# Minibinder variants against a DUF3892 domain-containing protein

The target was a DUF3892 domain-containing protein from Pseudomonadota.

Target sequence: MSDYQITAIRPDGNDTDRRIDAVQINGTLFPIDRVIGWIQSGEHRFWVLAQARSVWVMVGRHTQSGRYYLTTEGDGFPPNNLLNLPRV

Starting minibinder: GISEEQKREVRRLREELRKATIKVARELGLSEKTSRFVASLFVALIGLEAYKHEKGLLGDEQEPVYPNPVSDEQKEKLLKVYREALEEARKILQ

Predicted starting complex, target first:
């Protein structure tokens, strides 16, 4: 099982459920469905740096739409450290 | 918006939720790594609830997505812990 850092995001301005289309890992962009699959299978874990600390990337699901999305614990406000990463 | 006092109470609730979730997950036989991950997930979803309230956003309700291997029986007992915290968060935020 390998742990990888997400360093940047590609936002999805047209998808209010997910907010993020892809994430950058070691210079390569991956669609979030690939990352979600890796987290759910337990094959990989992902983290981001937030205020000099590693924060785990996790998966949530919208109950009505059934769609999955990436999130982090955050410090409460804002709730998701991924949204503060550089855009690519 | 929400007040600074509401934010502090949500932070306190999130720390209580973290501890309660780890305790219940351990009692259910989950590994230390899985227990901490589930606790972080629950804390994240409470944070999202508070954020949506702060911004006046209406939206689809959120549910946790558990890592393998968490059984359906374990999910049910963990979900009880999460839902109690969600109810308390909603009282703080009203």
């Amino acid at each position: 099982m390998s742990d990888y850092q997400i360093t940047a995001i590609r936002p999805d301005g047209n998808d209010t459920d997910r907010r993020i289309d892809a994430v950058q890992i070691n210079g390569t962009l991956f669609p979030i469905d690939r990352v979600i699959g890796w987290i759910q299978s337990g094959e990989h874990r992902f983290w981001v740096l937030a205020q000099a600390r590693s924060v785990w990337v996790m998966v949530g699901r919208h109950t009505q739409s059934g769609r999955y999305y990436l999130t982090t614990e955050g410090d409460g406000f804002p709730p998701n450290n991924l949204l503060n990463l550089p855009r690519v | 918006g929400i007040s600074e006092e509401q934010k502090r109470e949500v932070r306190r609730l999130r720390e209580e939720l973290r501890k309660a979730t780890i305790k219940v997950a351990r009692e259910l036989g989950l590994s230390e790594k899985t227990s901490r991950f589930v606790a972080s997930l629950f804390v994240a979803l409470i944070g999202l609830e508070a954020y949506k309230h702060e911004k006046g956003l209406l939206g689809d309700e959120q549910e946790p997505v558990y890592p393998n291997p968490v059984s359906d029986e374990q999910k049910e007992k963990l979900l009880k812990v999460y839902r109690e915290a969600l109810e308390e968060a909603r009282k703080i935020l009203q």

None of these binders was made or assayed; all structures and binding effects are predictions.

## p.Val65Phe

The binder mutant p.Val65Phe was predicted to bind far worse than the starting design, which remained the current lead. Val65, in a loop, had nestled against target Gln40, Val59, Gly60, Arg61 and Tyr68. With phenylalanine there, no reliable bound structure emerged. A site that fitted a small branched side chain probably lacked room for an aromatic ring.

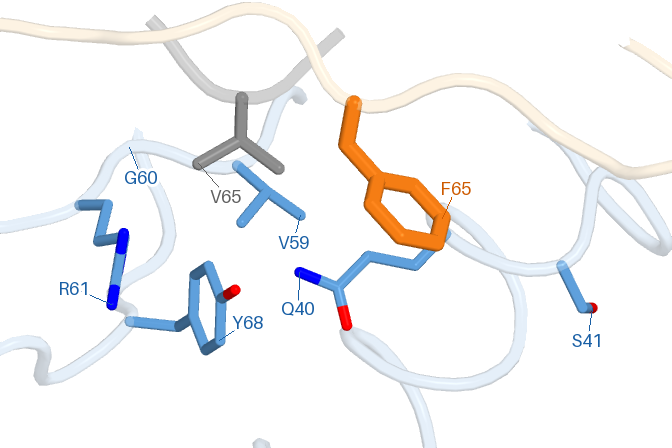
The p.Val65Phe site, with the old side chain in gray, the new one in orange, and target Gln40, Ser41, Val59, Gly60, Arg61 and Tyr68 in blue. In every panel, a dashed line is a polar contact in that particular model; some don't hold up in repeat predictions, and the text doesn't count them.

## p.Gly47Trp and p.Glu63Gln

Together, p.Gly47Trp and p.Glu63Gln were strongly disfavored by the calculation. Gly47, in the binder's second helix, had grazed target Gly76 and Pro79. Glu63, on its strand, had made a backbone hydrogen bond and a salt bridge with target Arg61 while resting against Arg61 and Thr63. The mutant could not be placed with confidence. Tryptophan may have crowded the interface, and glutamine removed a charge, but the two effects were not separated.

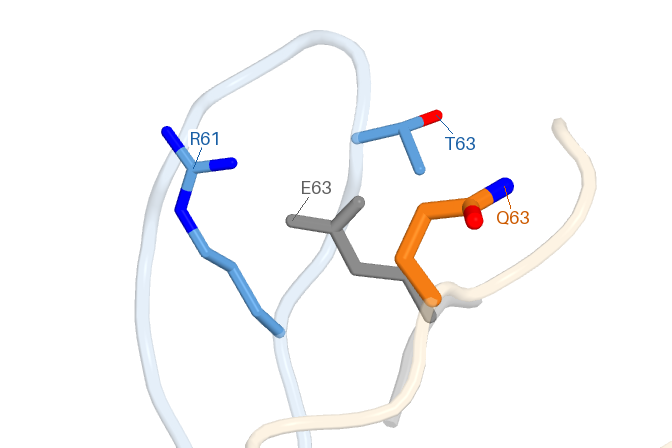
The p.Glu63Gln substitution beside target Arg61 and Thr63, with the mutant laid onto the earlier design's pose.

## p.Leu41Gly

Weaker binding was predicted for p.Leu41Gly. Leu41, on the binder's second helix, had lain against target Met58, and without it the binding mode became uncertain. Glycine offers no hydrophobic surface to a methionine and also tends to destabilize helices, so either effect could have contributed.

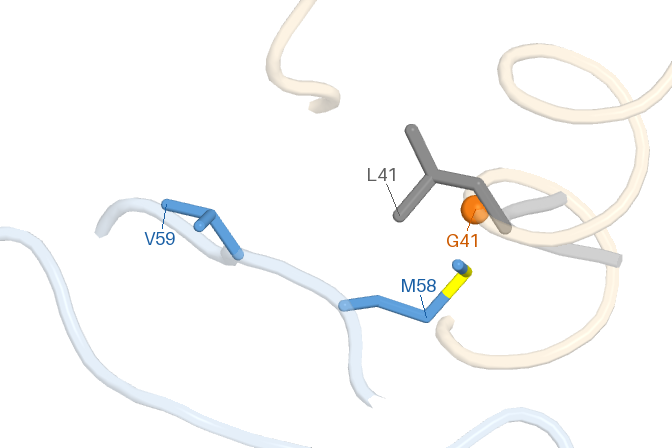
The p.Leu41Gly site with target Met58 and Val59.

## p.Arg18Thr

By the model, p.Arg18Thr made the design far less likely to bind. Binder Arg18 had reached from the first helix to form a salt bridge with target Glu73, and the mutant gave no dependable complex. Threonine is short and neutral, which suggested that Glu73 needed this long, positively charged partner.

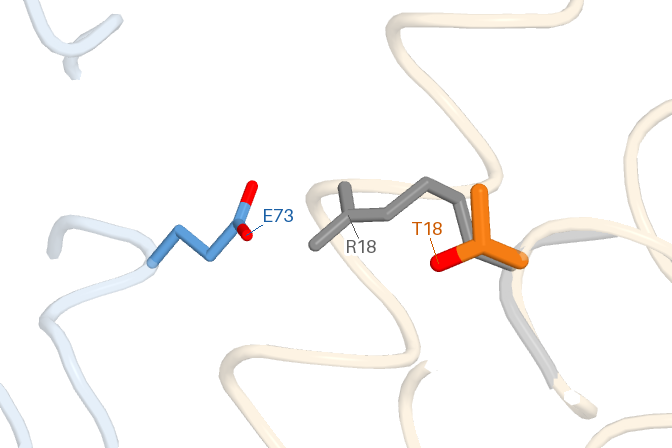
The p.Arg18Thr mutant superimposed on the earlier design's pose, with target Glu73.

## p.Glu63Tyr

The p.Glu63Tyr mutant was predicted to bind worse than the current lead. The glutamate had sat where the binder's strand paired with target Arg61, its side chain lying along target Arg61 and Thr63. With tyrosine, the binder's position was unresolved. The salt bridge was necessarily lost, but a poor fit of the bulky ring could equally have explained the result.

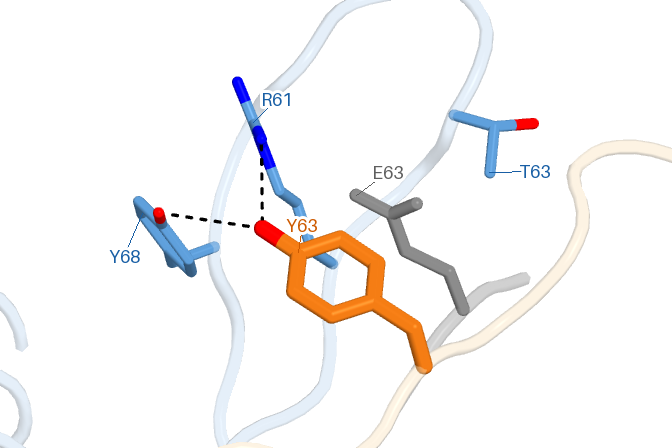
The p.Glu63Tyr site with target Arg61, Thr63 and Tyr68.

## p.Val65Leu

The calculation heavily disfavored p.Val65Leu. Valine's fit among target Gln40, Val59, Gly60, Arg61 and Tyr68 gave way to a complex too uncertain to interpret. Leucine and phenylalanine are both hydrophobic, so this position appeared to depend on valine's small size, or on the branching near its backbone that favors an extended chain.

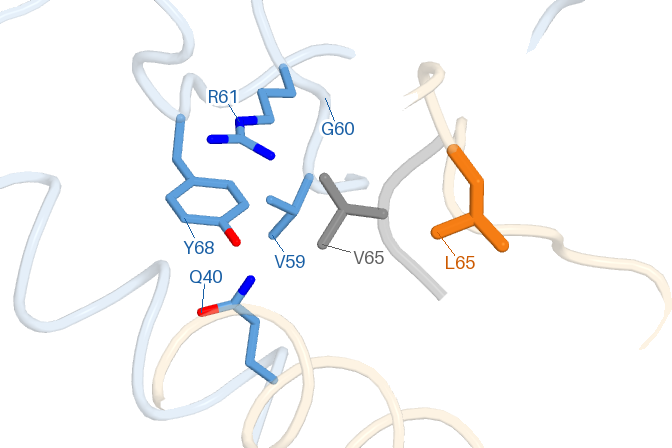
The p.Val65Leu substitution among target Gln40, Val59, Gly60, Arg61 and Tyr68.

## p.Leu48His and p.Asp60Gly

Combining p.Leu48His with p.Asp60Gly left predicted binding about the same, and neither was kept. On the binder's second helix, Leu48 had only brushed target Tyr69 and Pro79; histidine did likewise and also skimmed target His62. In the binder loop, Asp60 had packed against target His62, Thr63 and Gln64, with hydrogen bonds to Thr63 and the backbone of Gln64 and Ser65. Glycine retained just a faint contact with Gln64. Those bonds were apparently dispensable here, although glycine's flexibility or the new histidine might have compensated.

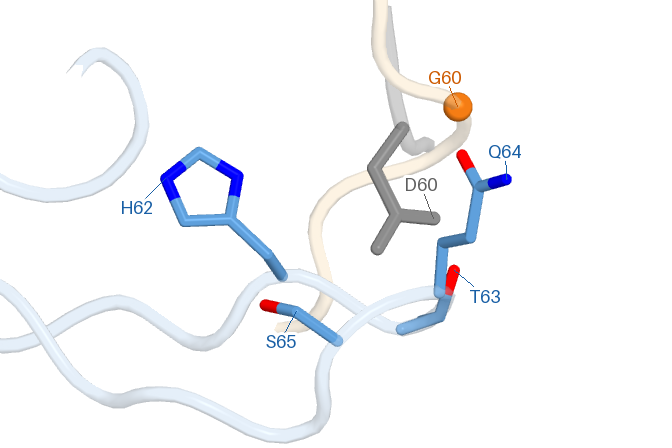
The p.Asp60Gly site with target His62, Thr63, Gln64 and Ser65.

## p.Asp60Tyr

With p.Asp60Tyr, the design was predicted to bind more weakly. No trustworthy arrangement replaced aspartate's contacts along the target stretch from His62 to Ser65. Since the glycine-containing mutant had shed these at no net cost, difficulty accommodating a large side chain seemed a likelier cause than lost hydrogen bonds alone.

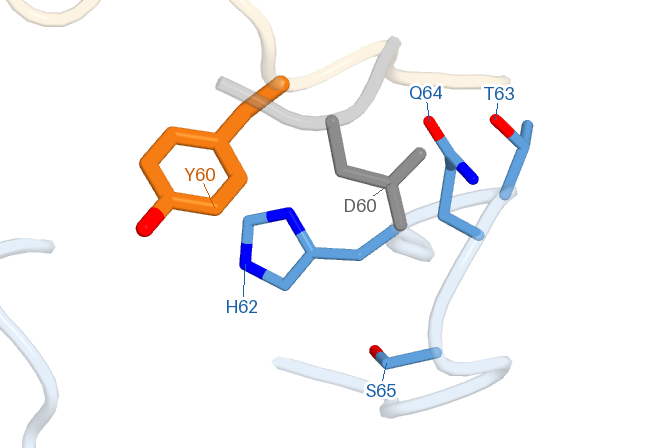
The p.Asp60Tyr substitution alongside target His62, Thr63, Gln64 and Ser65.

## p.Ser40Pro and p.Glu54Arg

A mutant carrying p.Ser40Pro and p.Glu54Arg was much less likely to bind, by the model. Both positions lay in the binder's second helix, where Ser40 had touched target Met58 and hydrogen-bonded to target Glu73, while Glu54 had scarcely reached target Phe77. The mutant found no convincing placement. Proline lacks the hydroxyl and can kink a helix, making it a plausible cause, though the charge reversal could not be excluded.

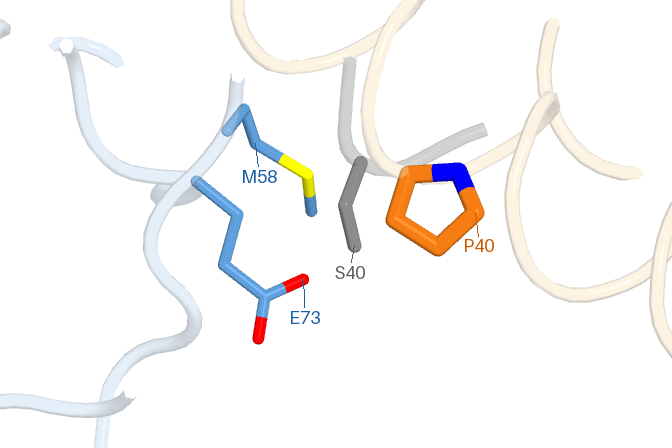
The p.Ser40Pro site with target Met58 and Glu73.

## p.Glu63Ile

The calculation was essentially indifferent to p.Glu63Ile, so the current lead stayed. Isoleucine preserved the backbone hydrogen bond to target Arg61 and the packing against target Arg61 and Thr63. The salt bridge disappeared, as did a hydrogen bond from binder Asp60 to target Thr63. Strand pairing therefore seemed to matter more than charge, and isoleucine may have fitted where tyrosine did not because it is more compact.

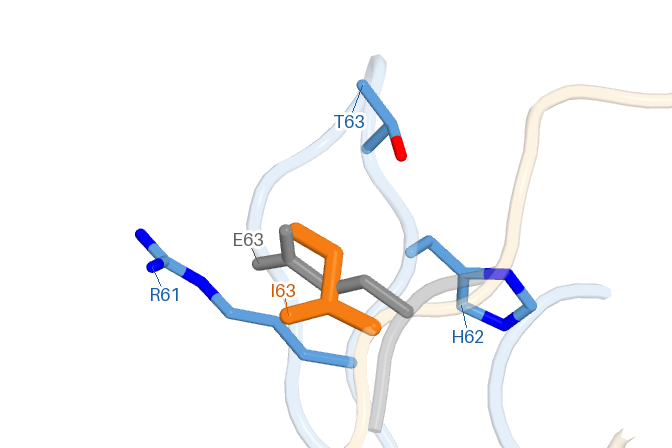
The p.Glu63Ile substitution next to target Arg61, His62 and Thr63.

## p.Tyr51Leu

The p.Tyr51Leu mutant was predicted to bind about as well as the current lead and was not carried forward. From the second helix, leucine leaned on target Pro79 as tyrosine had, and binder Arg14 gained a contact with target Asp75. An aliphatic side chain was apparently enough to cover the proline.

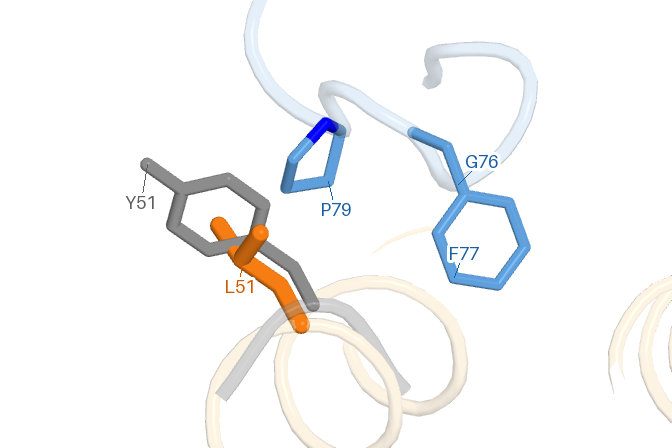
The p.Tyr51Leu site with target Gly76, Phe77 and Pro79.

## p.Arg11Asn

The p.Arg11Asn substitution was disfavored by the calculation. Arg11, on the binder's first helix, had made only glancing contact with target Asp75, yet the mutant had no well-defined bound position. The contacts did not explain this, though longer-range attraction to the acidic target loop may have been lost.

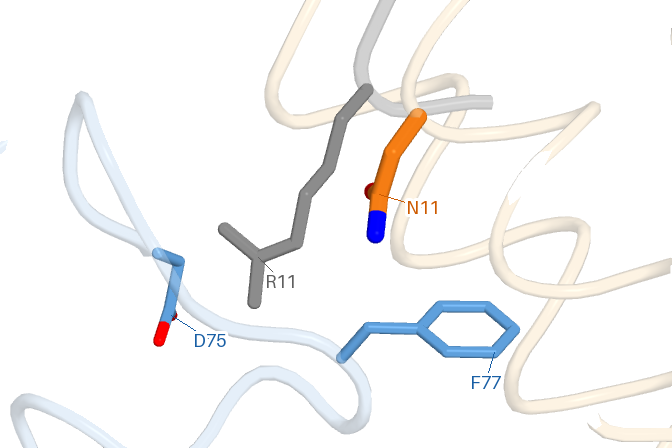
The p.Arg11Asn site with target Asp75 and Phe77.

## p.Lys33Phe and p.Glu61Gln

Together, p.Lys33Phe and p.Glu61Gln gave a mutant predicted to bind far more tightly, and it became the current lead. Lys33, on the binder's second helix, had held a positive charge near target Arg45, whereas phenylalanine packed against both Arg45 and Trp56 of the target. In the binder loop, Gln61 kept the backbone-mediated hydrogen bonds to target Thr63 and added packing there, while binder Asp60 lost its hydrogen bond to that threonine. Exchanging repulsion for aromatic packing was an attractive explanation, but neither substitution was examined alone.

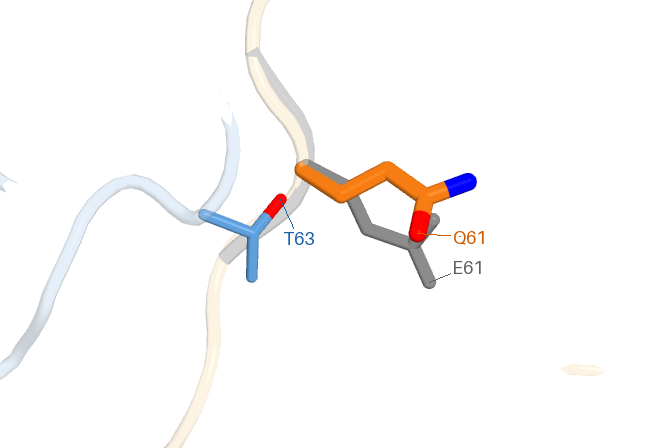
The p.Glu61Gln substitution beside target Thr63.

## p.Asp60Thr

Introduced into the new lead, p.Asp60Thr was predicted to worsen binding and was dropped. In this background, Asp60 had rested on target His62 and Gln64 and hydrogen-bonded to both the backbone and side chain of target Ser65. Threonine made only marginal contact with Gln64. Its branched side chain may have restricted the loop without replacing those bonds, a constraint that glycine would not have imposed.

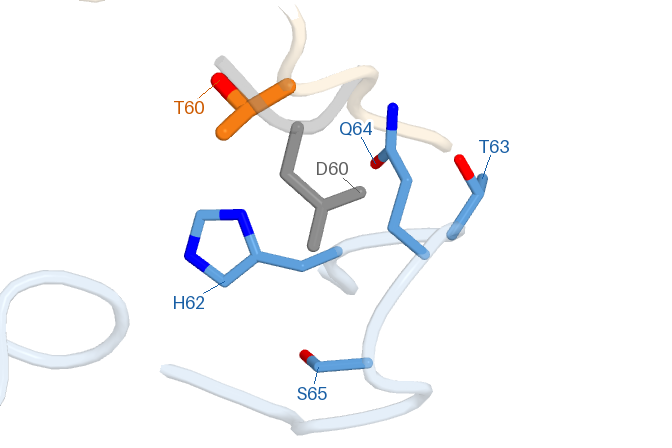
The p.Asp60Thr site with target His62, Thr63, Gln64 and Ser65.

## p.Tyr66Leu

The calculation favored p.Tyr66Leu, which joined the current lead. Tyr66, in the loop after the binder's strand, had made no consistent contact with the target. With leucine, the backbone at this position hydrogen-bonded to target Gln40, and binder Asn68 gained packing against the same residue. Elsewhere, binder Arg14 lost hydrogen bonds to the backbone of target Glu73 and Asp75. The benefit was probably indirect, with leucine letting the loop settle against the target helix.

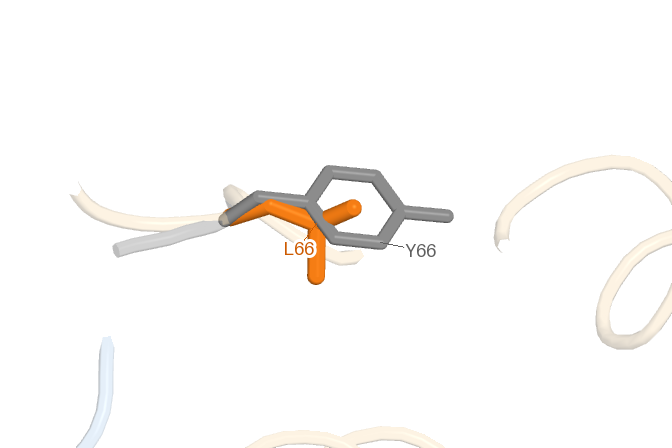
The p.Tyr66Leu site, with no target residue near enough to be drawn.

## p.Pro69Val

With p.Pro69Val, the design was more likely to bind, by the model, and the substitution was retained. Pro69, further along the same loop, had lacked any stable target contact, and valine only grazed target Gln40. A hydrogen bond also appeared between binder Tyr51 and target Arg18. Valine's own contact explained little; releasing proline's backbone constraint may have helped the binder adjust.

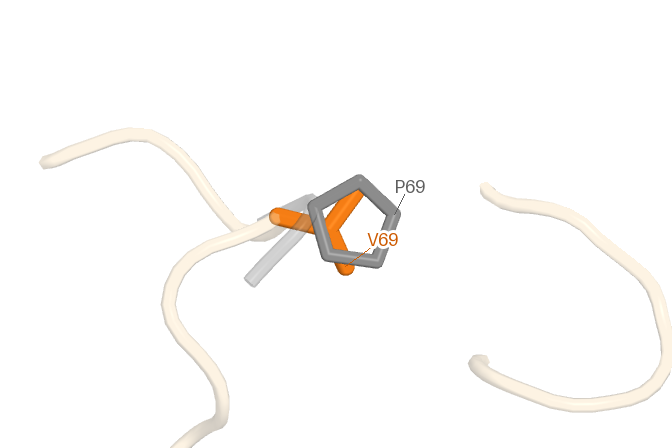
The p.Pro69Val site, too far from any target residue for one to be shown.

## The design with p.Lys33Phe, p.Glu61Gln, p.Tyr66Leu and p.Pro69Val

The best-ranked design carried these four substitutions. It was predicted to bind far better than the start, and its interface was modelled with confidence.

Final minibinder: GISEEQKREVRRLREELRKATIKVARELGLSEFTSRFVASLFVALIGLEAYKHEKGLLGDQQEPVLPNVVSDEQKEKLLKVYREALEEARKILQ

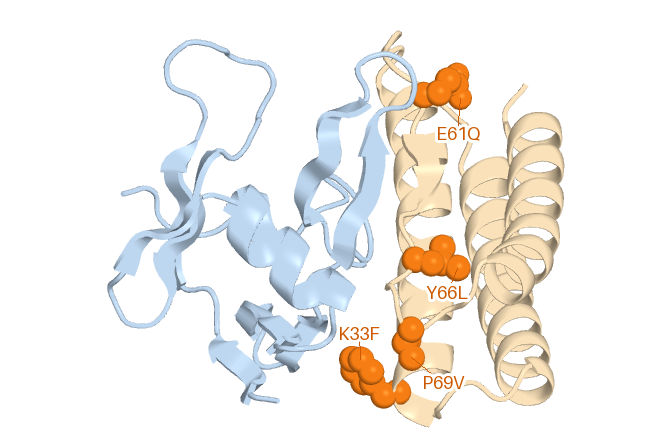
The whole final complex, with the target in pale blue, the binder in pale orange and the side chains that differ from the start as orange spheres.

## What the predictions favored

The predictions favored a binder that engaged this target with both its helices and an extended segment. On the helices, they favored a long cationic side chain at binder position 18 opposite target Glu73, which also received a hydrogen bond from binder Ser40 and packing from Val43 and Ala44. Binder Phe33, Phe37 and Leu41 supplied hydrophobic cover for target Arg45, Trp56 and Met58, although the advantage of phenylalanine over lysine at position 33 was seen only alongside p.Glu61Gln. Either tyrosine or leucine at binder position 51 served against target Pro79.

Along the extended segment, binder positions 61, 63 and 65 paired through their backbones with target Thr63, Arg61 and Val59, respectively. Position 63 accepted glutamate or isoleucine, and position 65 strongly preferred valine to the larger residues tried. Position 60 suited aspartate, with glycine tolerated in a double mutant. Leucine at 66 and valine at 69 were favored near target Gln40, probably through loop shape.

The calculations argued against larger side chains at binder position 65, tyrosine at 60 or 63, threonine at 60, and giving up Arg11, Arg18 or Leu41. Proline at 40, tryptophan at 47 and a positive charge facing target Arg45 also looked worth avoiding, though the evidence for each came only from paired substitutions.